# Editing a nanobody against an IS200/IS605 family transposase

Transposase target: MYSSKARVKYFLLVHLIFVVKYRKPLLAVIGQEVKDRVIEIAKTSRFEIETMEVDQDHIHLLVKYEPNISISHMVNLLKQGTTYHLWQKHPNRLKLSFWKERIFWSPSYFACSVGQITQEAIRKYIEEQG

Starting nanobody, numbered sequentially: QVQLQESGGGLVQAGGSLRLSCAASGSIFSIGDTGWYRQAPGKQRELVAAIGSDGNTYYANSVKGRFTISRDNAANTVYLQMNSLKPEDTAVYYCNVDATLRSGDENDYWGQGTQVTVSS

Here is the predicted structure of the unmutated complex.
């Protein structure tokens, strides 16, 4: 499903995976709270969460975004917003797990673009230009 | 509804000891993560020691080696043994337990605080 804004037609979808630092299984306990915060962050941003799944030590996001926001910026917003929230709400548990630094996620992330496109959709777009 | 009651604060000379107690009205400490916090006038509240539901402990660098946190599940009580006290330890001490077992459940409790004053 393609989006249109101004004179741009786009469908930009990315899989993102974040892993809890040291692979601590903290999402088994606070996973829903993380998911709720992700939704709140997206509501004030230029991207939407299509699907989201948590496991004990990682979260998988399918994110639909606009052409004028970078993947790295979306990652920063999501990681920083969730980390800040968790330290405000659960300092005991996070301090027991991350006693040296106020961290939560591993600094790395996985990103893979995704798209469903048909030759018909491409051809229609080209013909409408002419 | 769980209630927490701190006790054991007071006035002590530098080098002395105090034992703080945090008694709960119900069985909470075996499923929660408990922290002792302190707040001195004009300063931000800081976590000085914590004990997890699994028994793991944390100590702030400023108190490591001098303070010991422990838990007695049968008594529904968490303790903070404070040895070699310094004037810098003067603060109101608060007990907090976060017993959130499932995402979305709020199960976080605070005591009213107990004053510790260490004279030089």
């Amino acid at each position: 499903m393609y989006s249109s804004k101004a004179r741009v037609k786009y469908f930009l979808l990315v899989h993102l995976i974040f892993v809890v630092k040291y692979r601590k299984p903290l999402l088994a306990v606070i996973g829903q709270e993380v998911k709720d915060r992700v939704i709140e962050i997206a509501k004030t941003s230029r991207f939407e969460i299509e699907t989201m799944e948590v496991d004990q030590d990682h979260i998988h996001l399918l994110v639909k975004y606009e052409p004028n926001i970078s993947i790295s910026h979306m990652v920063n917003l999501l990681k920083q917003g969730t980390t800040y929230h968790l330290w405000q709400k659960h300092p005991n548990r996070l301090k027991l797990s991350f006693w040296k630094e106020r961290i939560f996620w591993s600094p790395s992330y996985f990103a893979c673009s995704v798209g469903q496109i048909t030759q018909e959709a491409i051809r229609k777009y080209i013909e409408e230009q002419g | 509804q769980v209630q927490l009651q701190e006790s054991g604060g007071g006035l002590v000379q530098a080098g002395g000891s105090l034992r703080l107690s945090c008694a709960a009205s119900g069985s909470i400490f075996s499923i929660g993560d408990t922290g002792w916090y302190r707040q001195a006038p004009g300063k931000q509240r800081e976590l000085v020691a914590a004990i997890g539901s699994d028994g793991n402990t944390y100590y702030a660098n400023s108190v490591k080696g001098r303070f010991t946190i422990s838990r007695d599940n049968a008594a529904n009580t968490v303790y903070l043994q404070m040895n070699s006290l310094k004037p810098e330890d003067t603060a109101v001490y608060y007990c907090n337990v976060d017993a959130t077992l499932r995402s979305g459940d709020e199960n976080d409790y605070w005591g009213q605080g107990t004053q510790v004053t260490v004279s030089s």

Every structure here, and every gain, loss or tie, is computed rather than measured.

## 1. Asp33→Glu and Arg102→Ala

Binder Asp33, in CDR1, salt-bridges to target Arg93 and contacts Asn92 and Leu96. Binder Arg102, in CDR3, grazes target Val29. How would you expect these edits to affect binding?

Very negatively, the prediction says, and no reliable binding pose emerges. Glutamate keeps the charge but may be too long, though losing the arginine could also matter.

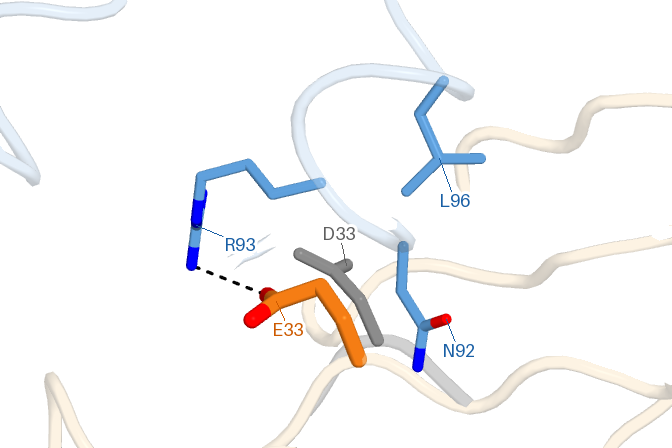
Asp33→Glu overlaid on the earlier pose, with the old side chain gray, the new orange, and target Asn92, Arg93 and Leu96 blue. Each close-up shows one of several predicted models, with close polar atoms joined by dashes; the description keeps to bonds found in a majority of the models.

## 2. Tyr58→Asn and Thr100→Asn

Binder Tyr58, in CDR2, rests against target Lys95, Leu96 and Trp99, and Thr100 against target His90. Is this variant better, worse or equivalent?

It is a better predicted binder and becomes the current lead. Asn58 hydrogen-bonds to the target backbone at Lys95 and Leu96, while Asn100 makes no lasting contact. Binder Asp54 gains a salt bridge to target Arg93, and framework Leu47 and Ala60 reach target Trp99, although Asp33 and Ala50 lose contacts. The smaller side chain at 58 may let the surfaces settle together.

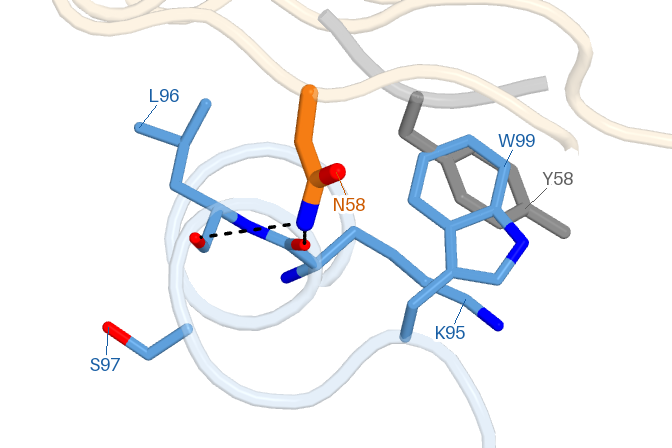
Tyr58→Asn beside target Lys95, Leu96, Ser97 and Trp99.

## 3. Ile51→Tyr and Asp98→Asn

Binder Ile51, in CDR2, skims target Leu96. Asp98, in CDR3, hydrogen-bonds to target Asn92 and the backbone of Arg93. Is this an upgrade?

No, it is a large predicted downgrade. The nanobody docks differently, with neither new residue holding a contact. Asparagine trades an acceptor oxygen for a donor group, which may suit the target backbone poorly.

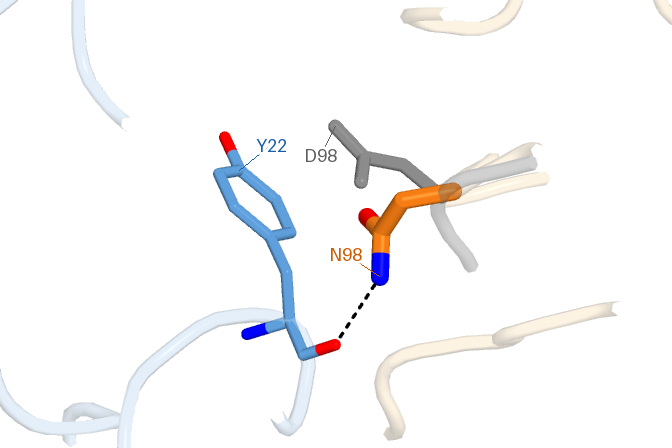
Asp98→Asn near target Tyr22, with the old binder overlaid on the new pose.

## 4. Asn58→Leu and Asp98→Glu

Both original binder residues hydrogen-bond to the target backbone. Does replacing them raise, lower or preserve binding?

It sharply lowers predicted binding, leaving no dependable pose. Leucine's side chain cannot hydrogen-bond and glutamate reaches farther than aspartate, so both anchors may be disturbed.

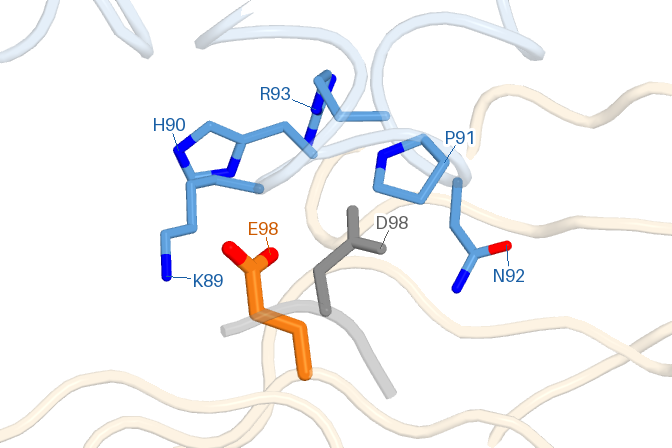
Asp98→Glu overlaid on the earlier pose, beside target Lys89 through Arg93.

## 5. Gly35→Leu and Thr57→Val

Binder Gly35, in CDR1, lightly touches target Asn92, as Thr57, in CDR2, does target Leu96. Is this an improvement or a regression?

A severe predicted regression, with no trustworthy pose. Leucine may fill space that target Asn92 needs.

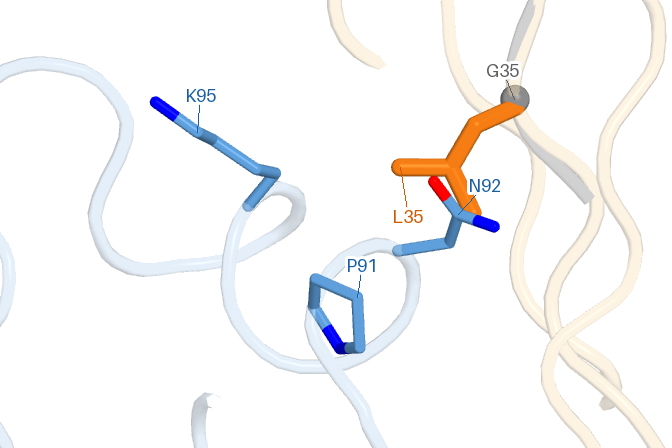
Gly35→Leu overlaid on the earlier pose, beside target Pro91, Asn92 and Lys95.

## 6. Thr34→Val and Tyr59→Asp

Binder Thr34 brushes target Asn92, and Tyr59 brushes target Trp99. Do these edits strengthen binding?

No, predicted binding roughly matches the current lead, which stays. Both contacts remain faint, perhaps explaining the tolerance, and binder Asp33 regains a backbone hydrogen bond to target Asn92.

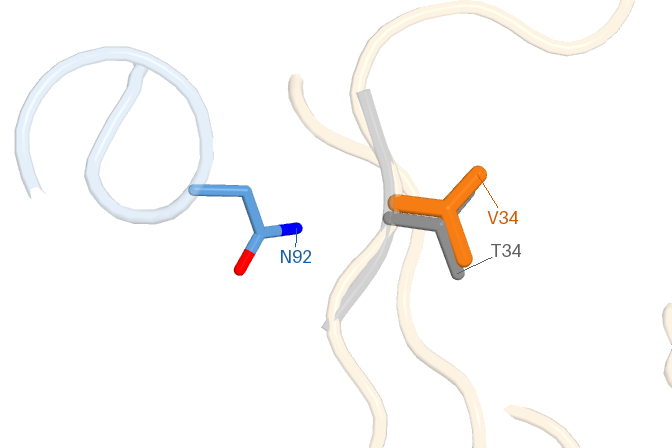
Thr34→Val beside target Asn92.

## 7. Ile51→Val and Gly52→Thr

Both CDR2 residues graze target Leu96, and Gly52 also grazes target Arg93. What impact would you expect?

A strongly negative one is predicted. Thr52 presses against both target residues, but binder Asn58 loses its bond to target Lys95. Added bulk may displace the loop, costing more than the packing repays.

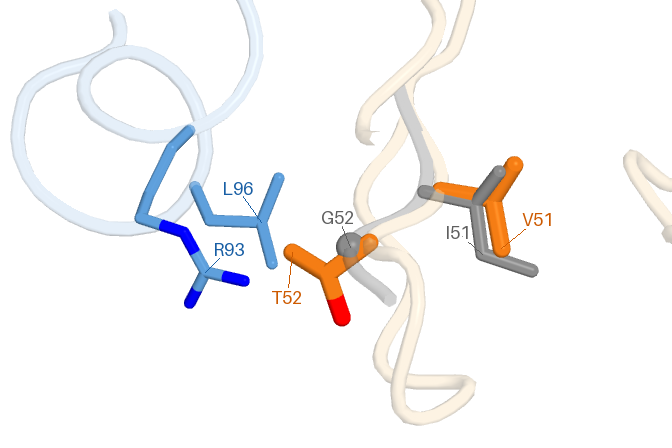
Gly52→Thr and Ile51→Val beside target Arg93 and Leu96.

## 8. Gly35→Asn and Asn58→Ser

Binder Gly35 borders target Asn92, while Asn58 holds the target backbone. Is the result better, worse or equivalent?

A much worse predicted binder, without a credible pose. Asparagine may crowd position 35, or serine may fall short of the backbone.

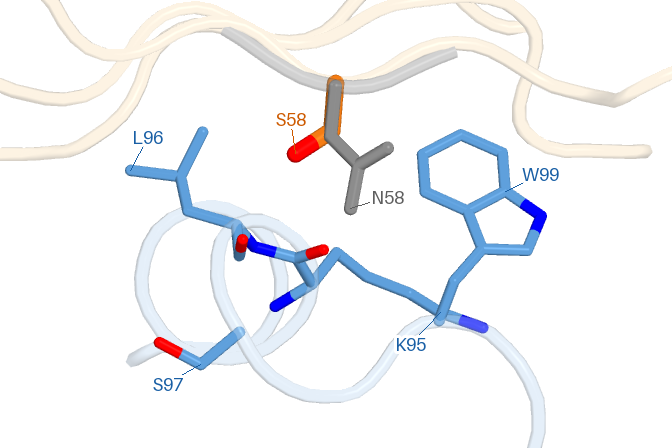
Asn58→Ser overlaid on the earlier pose, beside target Lys95, Leu96 and Trp99.

## 9. Asp33→Glu and Asp54→Leu

Both binder aspartates form salt bridges with target Arg93. Is replacing them an upgrade?

No, it is a steep computed downgrade, and the pose is uncertain. Leucine removes one of the arginine's negative partners, and glutamate may misplace the other.

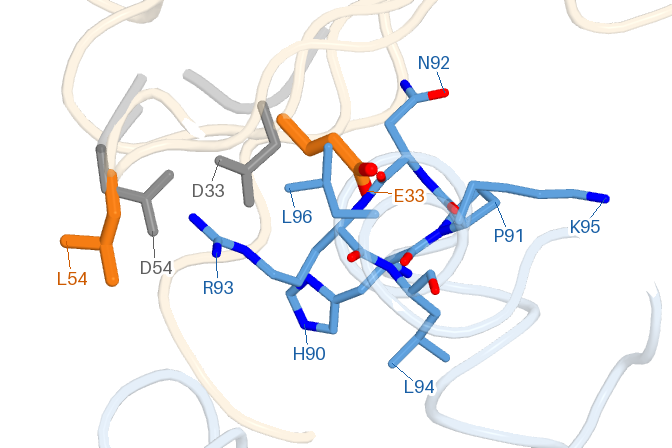
Asp33→Glu and Asp54→Leu overlaid on the earlier pose, beside target His90 through Leu96.

## 10. Gly35→Asp and Asp98→Tyr

Binder Gly35 just reaches target Asn92, to which binder Asp98 hydrogen-bonds. Does binding rise, fall or hold?

Predicted binding falls heavily, with no convincing pose. Both larger side chains may crowd target Asn92, and an acid at 35 apparently cannot replace the one at 98.

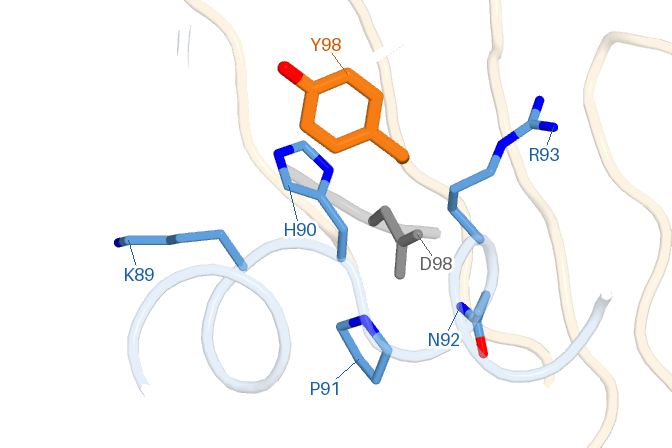
Asp98→Tyr overlaid on the earlier pose, beside target Lys89 through Arg93.

## 11. Ile51→Tyr and Leu101→Asn

Binder Ile51 skims target Leu96, and Leu101, in CDR3, leans on target Glu33. Does the variant improve or regress?

It regresses badly in the prediction. Tyr51 and Asn101 make only glancing contacts. Despite gains elsewhere, binder Asp98 and Glu106 lose hydrogen bonds to target Arg93 and Lys89 respectively, suggesting that CDR3 loosens.

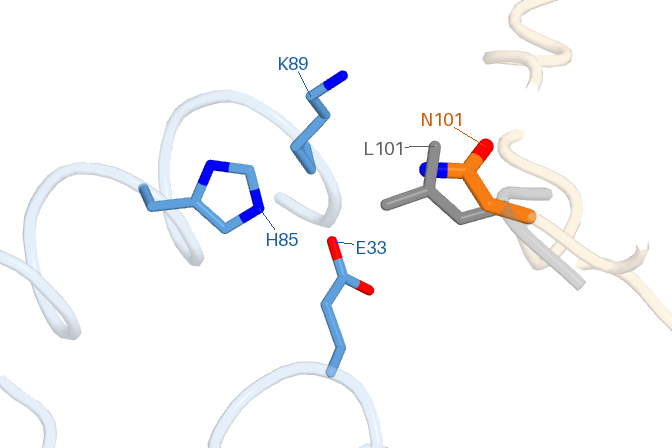
Leu101→Asn beside target Glu33, His85 and Lys89.

## 12. Tyr59→Ile and Asn96→Thr

Binder Tyr59 grazes target Trp99, while Asn96 hydrogen-bonds to target Asn92 through backbone and side chain. Does stronger binding result?

No, modelled binding weakens. Ile59 stays peripheral and Thr96 keeps both bonds, but framework Tyr37 loses its own to target Asn92. Branched threonine may distort this network.

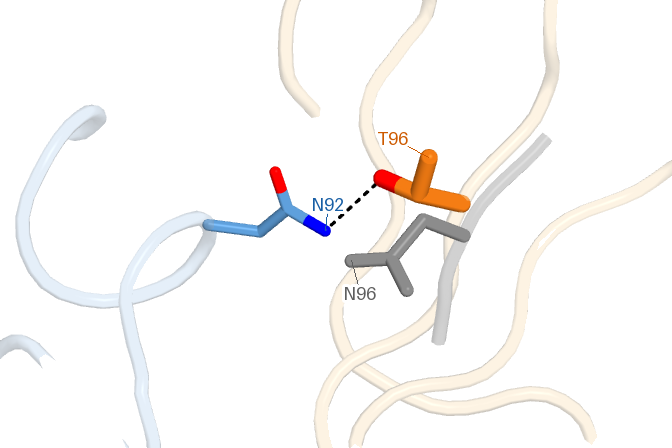
Asn96→Thr beside target Asn92.

## 13. Ile51→Val and Asp98→Asn

Binder Ile51 scarcely meets target Leu96, whereas Asp98 grips target Asn92 and Arg93. How would you describe the likely effect?

Strongly negative, as computed, with no reliable pose. A second setback with Asn98 suggests the carboxylate matters, but both variants also alter position 51.

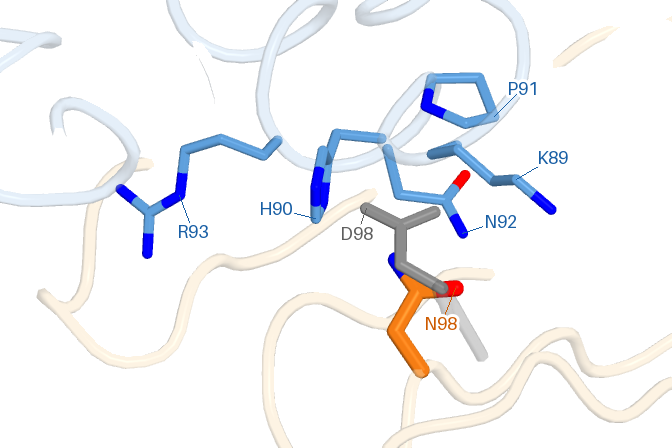
Asp98→Asn overlaid on the earlier pose, beside target Lys89 through Arg93.

## 14. Gly35→Ser and Thr57→Ile

Binder Gly35 and Thr57 lightly touch target Asn92 and Leu96 respectively. Is this binder better, worse or equivalent?

Far worse by prediction, with its pose unresolved. Even serine may be too large at 35, although the isoleucine could share the blame.

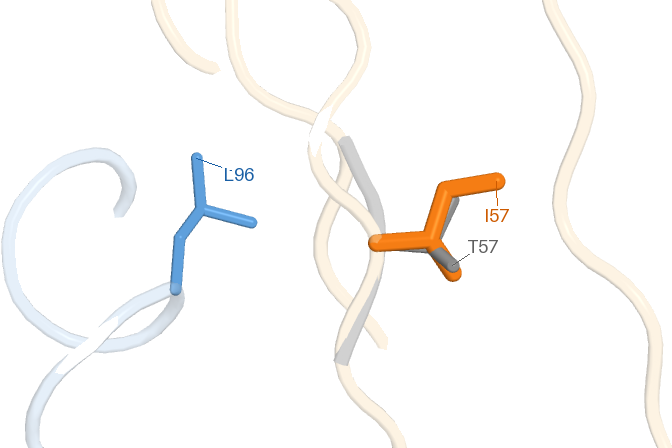
Thr57→Ile overlaid on the earlier pose, beside target Leu96.

## 15. Tyr59→Met and Glu106→Asn

Binder Tyr59 brushes target Trp99, and Glu106, in CDR3, hydrogen-bonds through its backbone to target Lys89. Is this an upgrade?

Yes, it is a predicted upgrade, and both edits join the current lead. Met59 and Asn106 make the same contacts as their predecessors, so the contacts leave the gain unexplained.

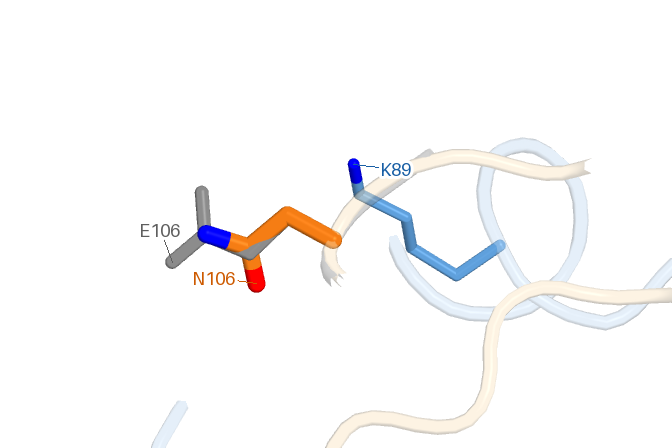
Glu106→Asn beside target Lys89.

## 16. Thr34→Trp and Gly52→Gln

Binder Thr34 skims target Asn92, and Gly52 skims target Arg93 and Leu96. Do these edits raise, lower or preserve binding?

They greatly lower expected binding, and no dependable pose appears. Either large side chain may overfill its site.

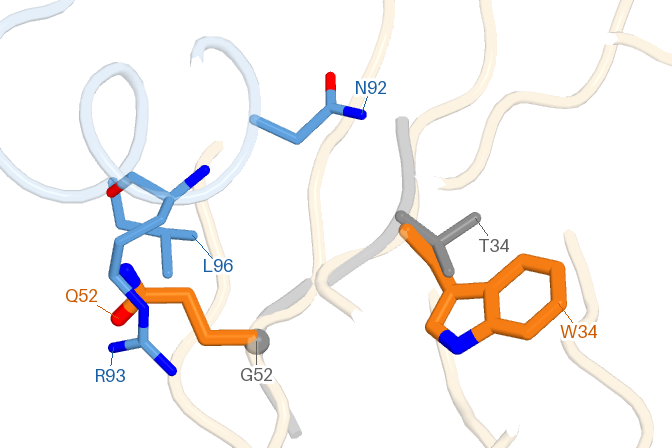
Gly52→Gln and Thr34→Trp overlaid on the earlier pose, beside target Asn92, Arg93 and Leu96.

## 17. Met59→Tyr and Asn106→Ile

Binder Met59 grazes target Trp99, and the backbone of Asn106 bonds to target Lys89. Is this an improvement or a regression?

A large predicted regression. Ile106 makes no stable contact, and binder Asp98 loses its bonds to the target backbone. Since Tyr59 merely restores an earlier lead's residue, isoleucine is the likelier cause, perhaps by reshaping CDR3.

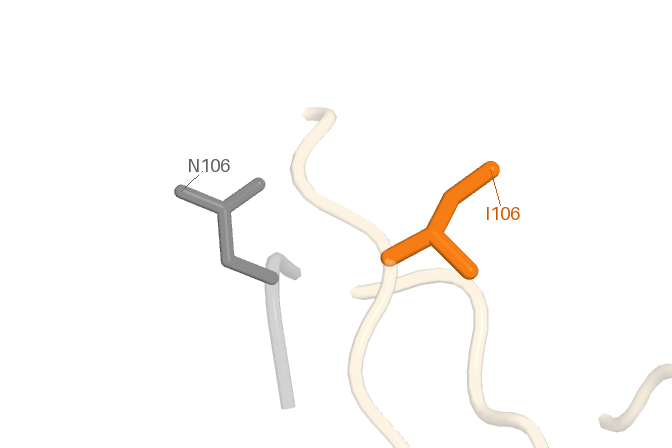
Asn106→Ile, with the old binder overlaid on the new pose and no target residue near enough to draw.

## 18. Met59→Ile and Leu101→Ile

Binder Met59 just reaches target Trp99, and Leu101 rests on target Glu33. Does binding strengthen?

No, predicted binding is about level, and neither edit is kept. Ile59 remains marginal, while Ile101 touches target Glu33 and Lys89. Similar hydrophobic side chains seem interchangeable here.

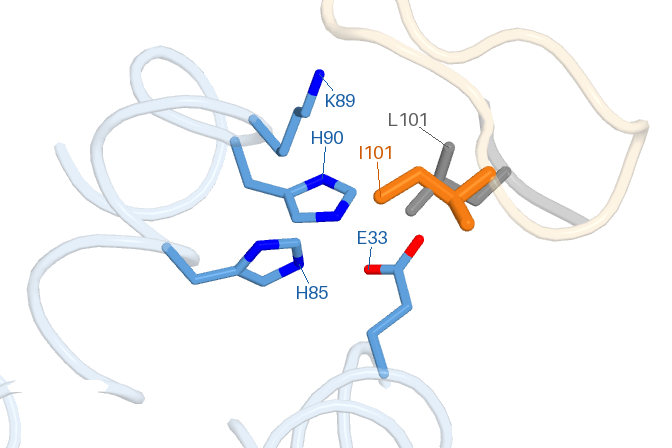
Leu101→Ile beside target Glu33, His85, Lys89 and His90.

## What this target wants

The best design is variant 15, carrying Tyr58→Asn, Tyr59→Met, Thr100→Asn and Glu106→Asn. Its interface is confidently modelled, and its predicted binding far exceeds that of the starting nanobody.

Final sequence: QVQLQESGGGLVQAGGSLRLSCAASGSIFSIGDTGWYRQAPGKQRELVAAIGSDGNTNMANSVKGRFTISRDNAANTVYLQMNSLKPEDTAVYYCNVDANLRSGDNNDYWGQGTQVTVSS

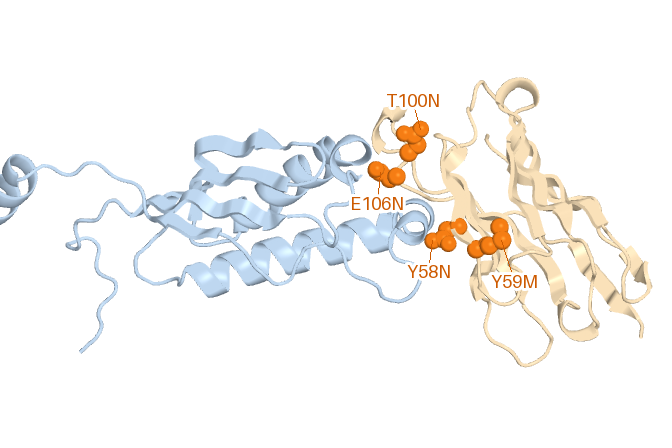
The final complex, with the target pale blue, the binder pale orange and the changed side chains as orange spheres.

The predictions favor short polar side chains that reach the target backbone: binder Asp98 at target Asn92 and Arg93, and binder Asn58 at target Lys95 and Leu96. Binder Tyr37 and Asn96 add hydrogen bonds to target Asn92, while the acids Asp33 and Asp54 pair with target Arg93. Around this core, nonpolar binder Leu47 and Ala60 meet target Trp99, leucine or isoleucine at binder position 101 meets target Glu33, and the backbone of binder Asn106 holds target Lys89.

The predictions disfavor enlarging binder Gly35 or Gly52, lengthening Asp33, replacing Ile51, Asn58, Asn96 or Asp98, and placing isoleucine at 106. Because the edits come in pairs, each of these preferences remains an inference.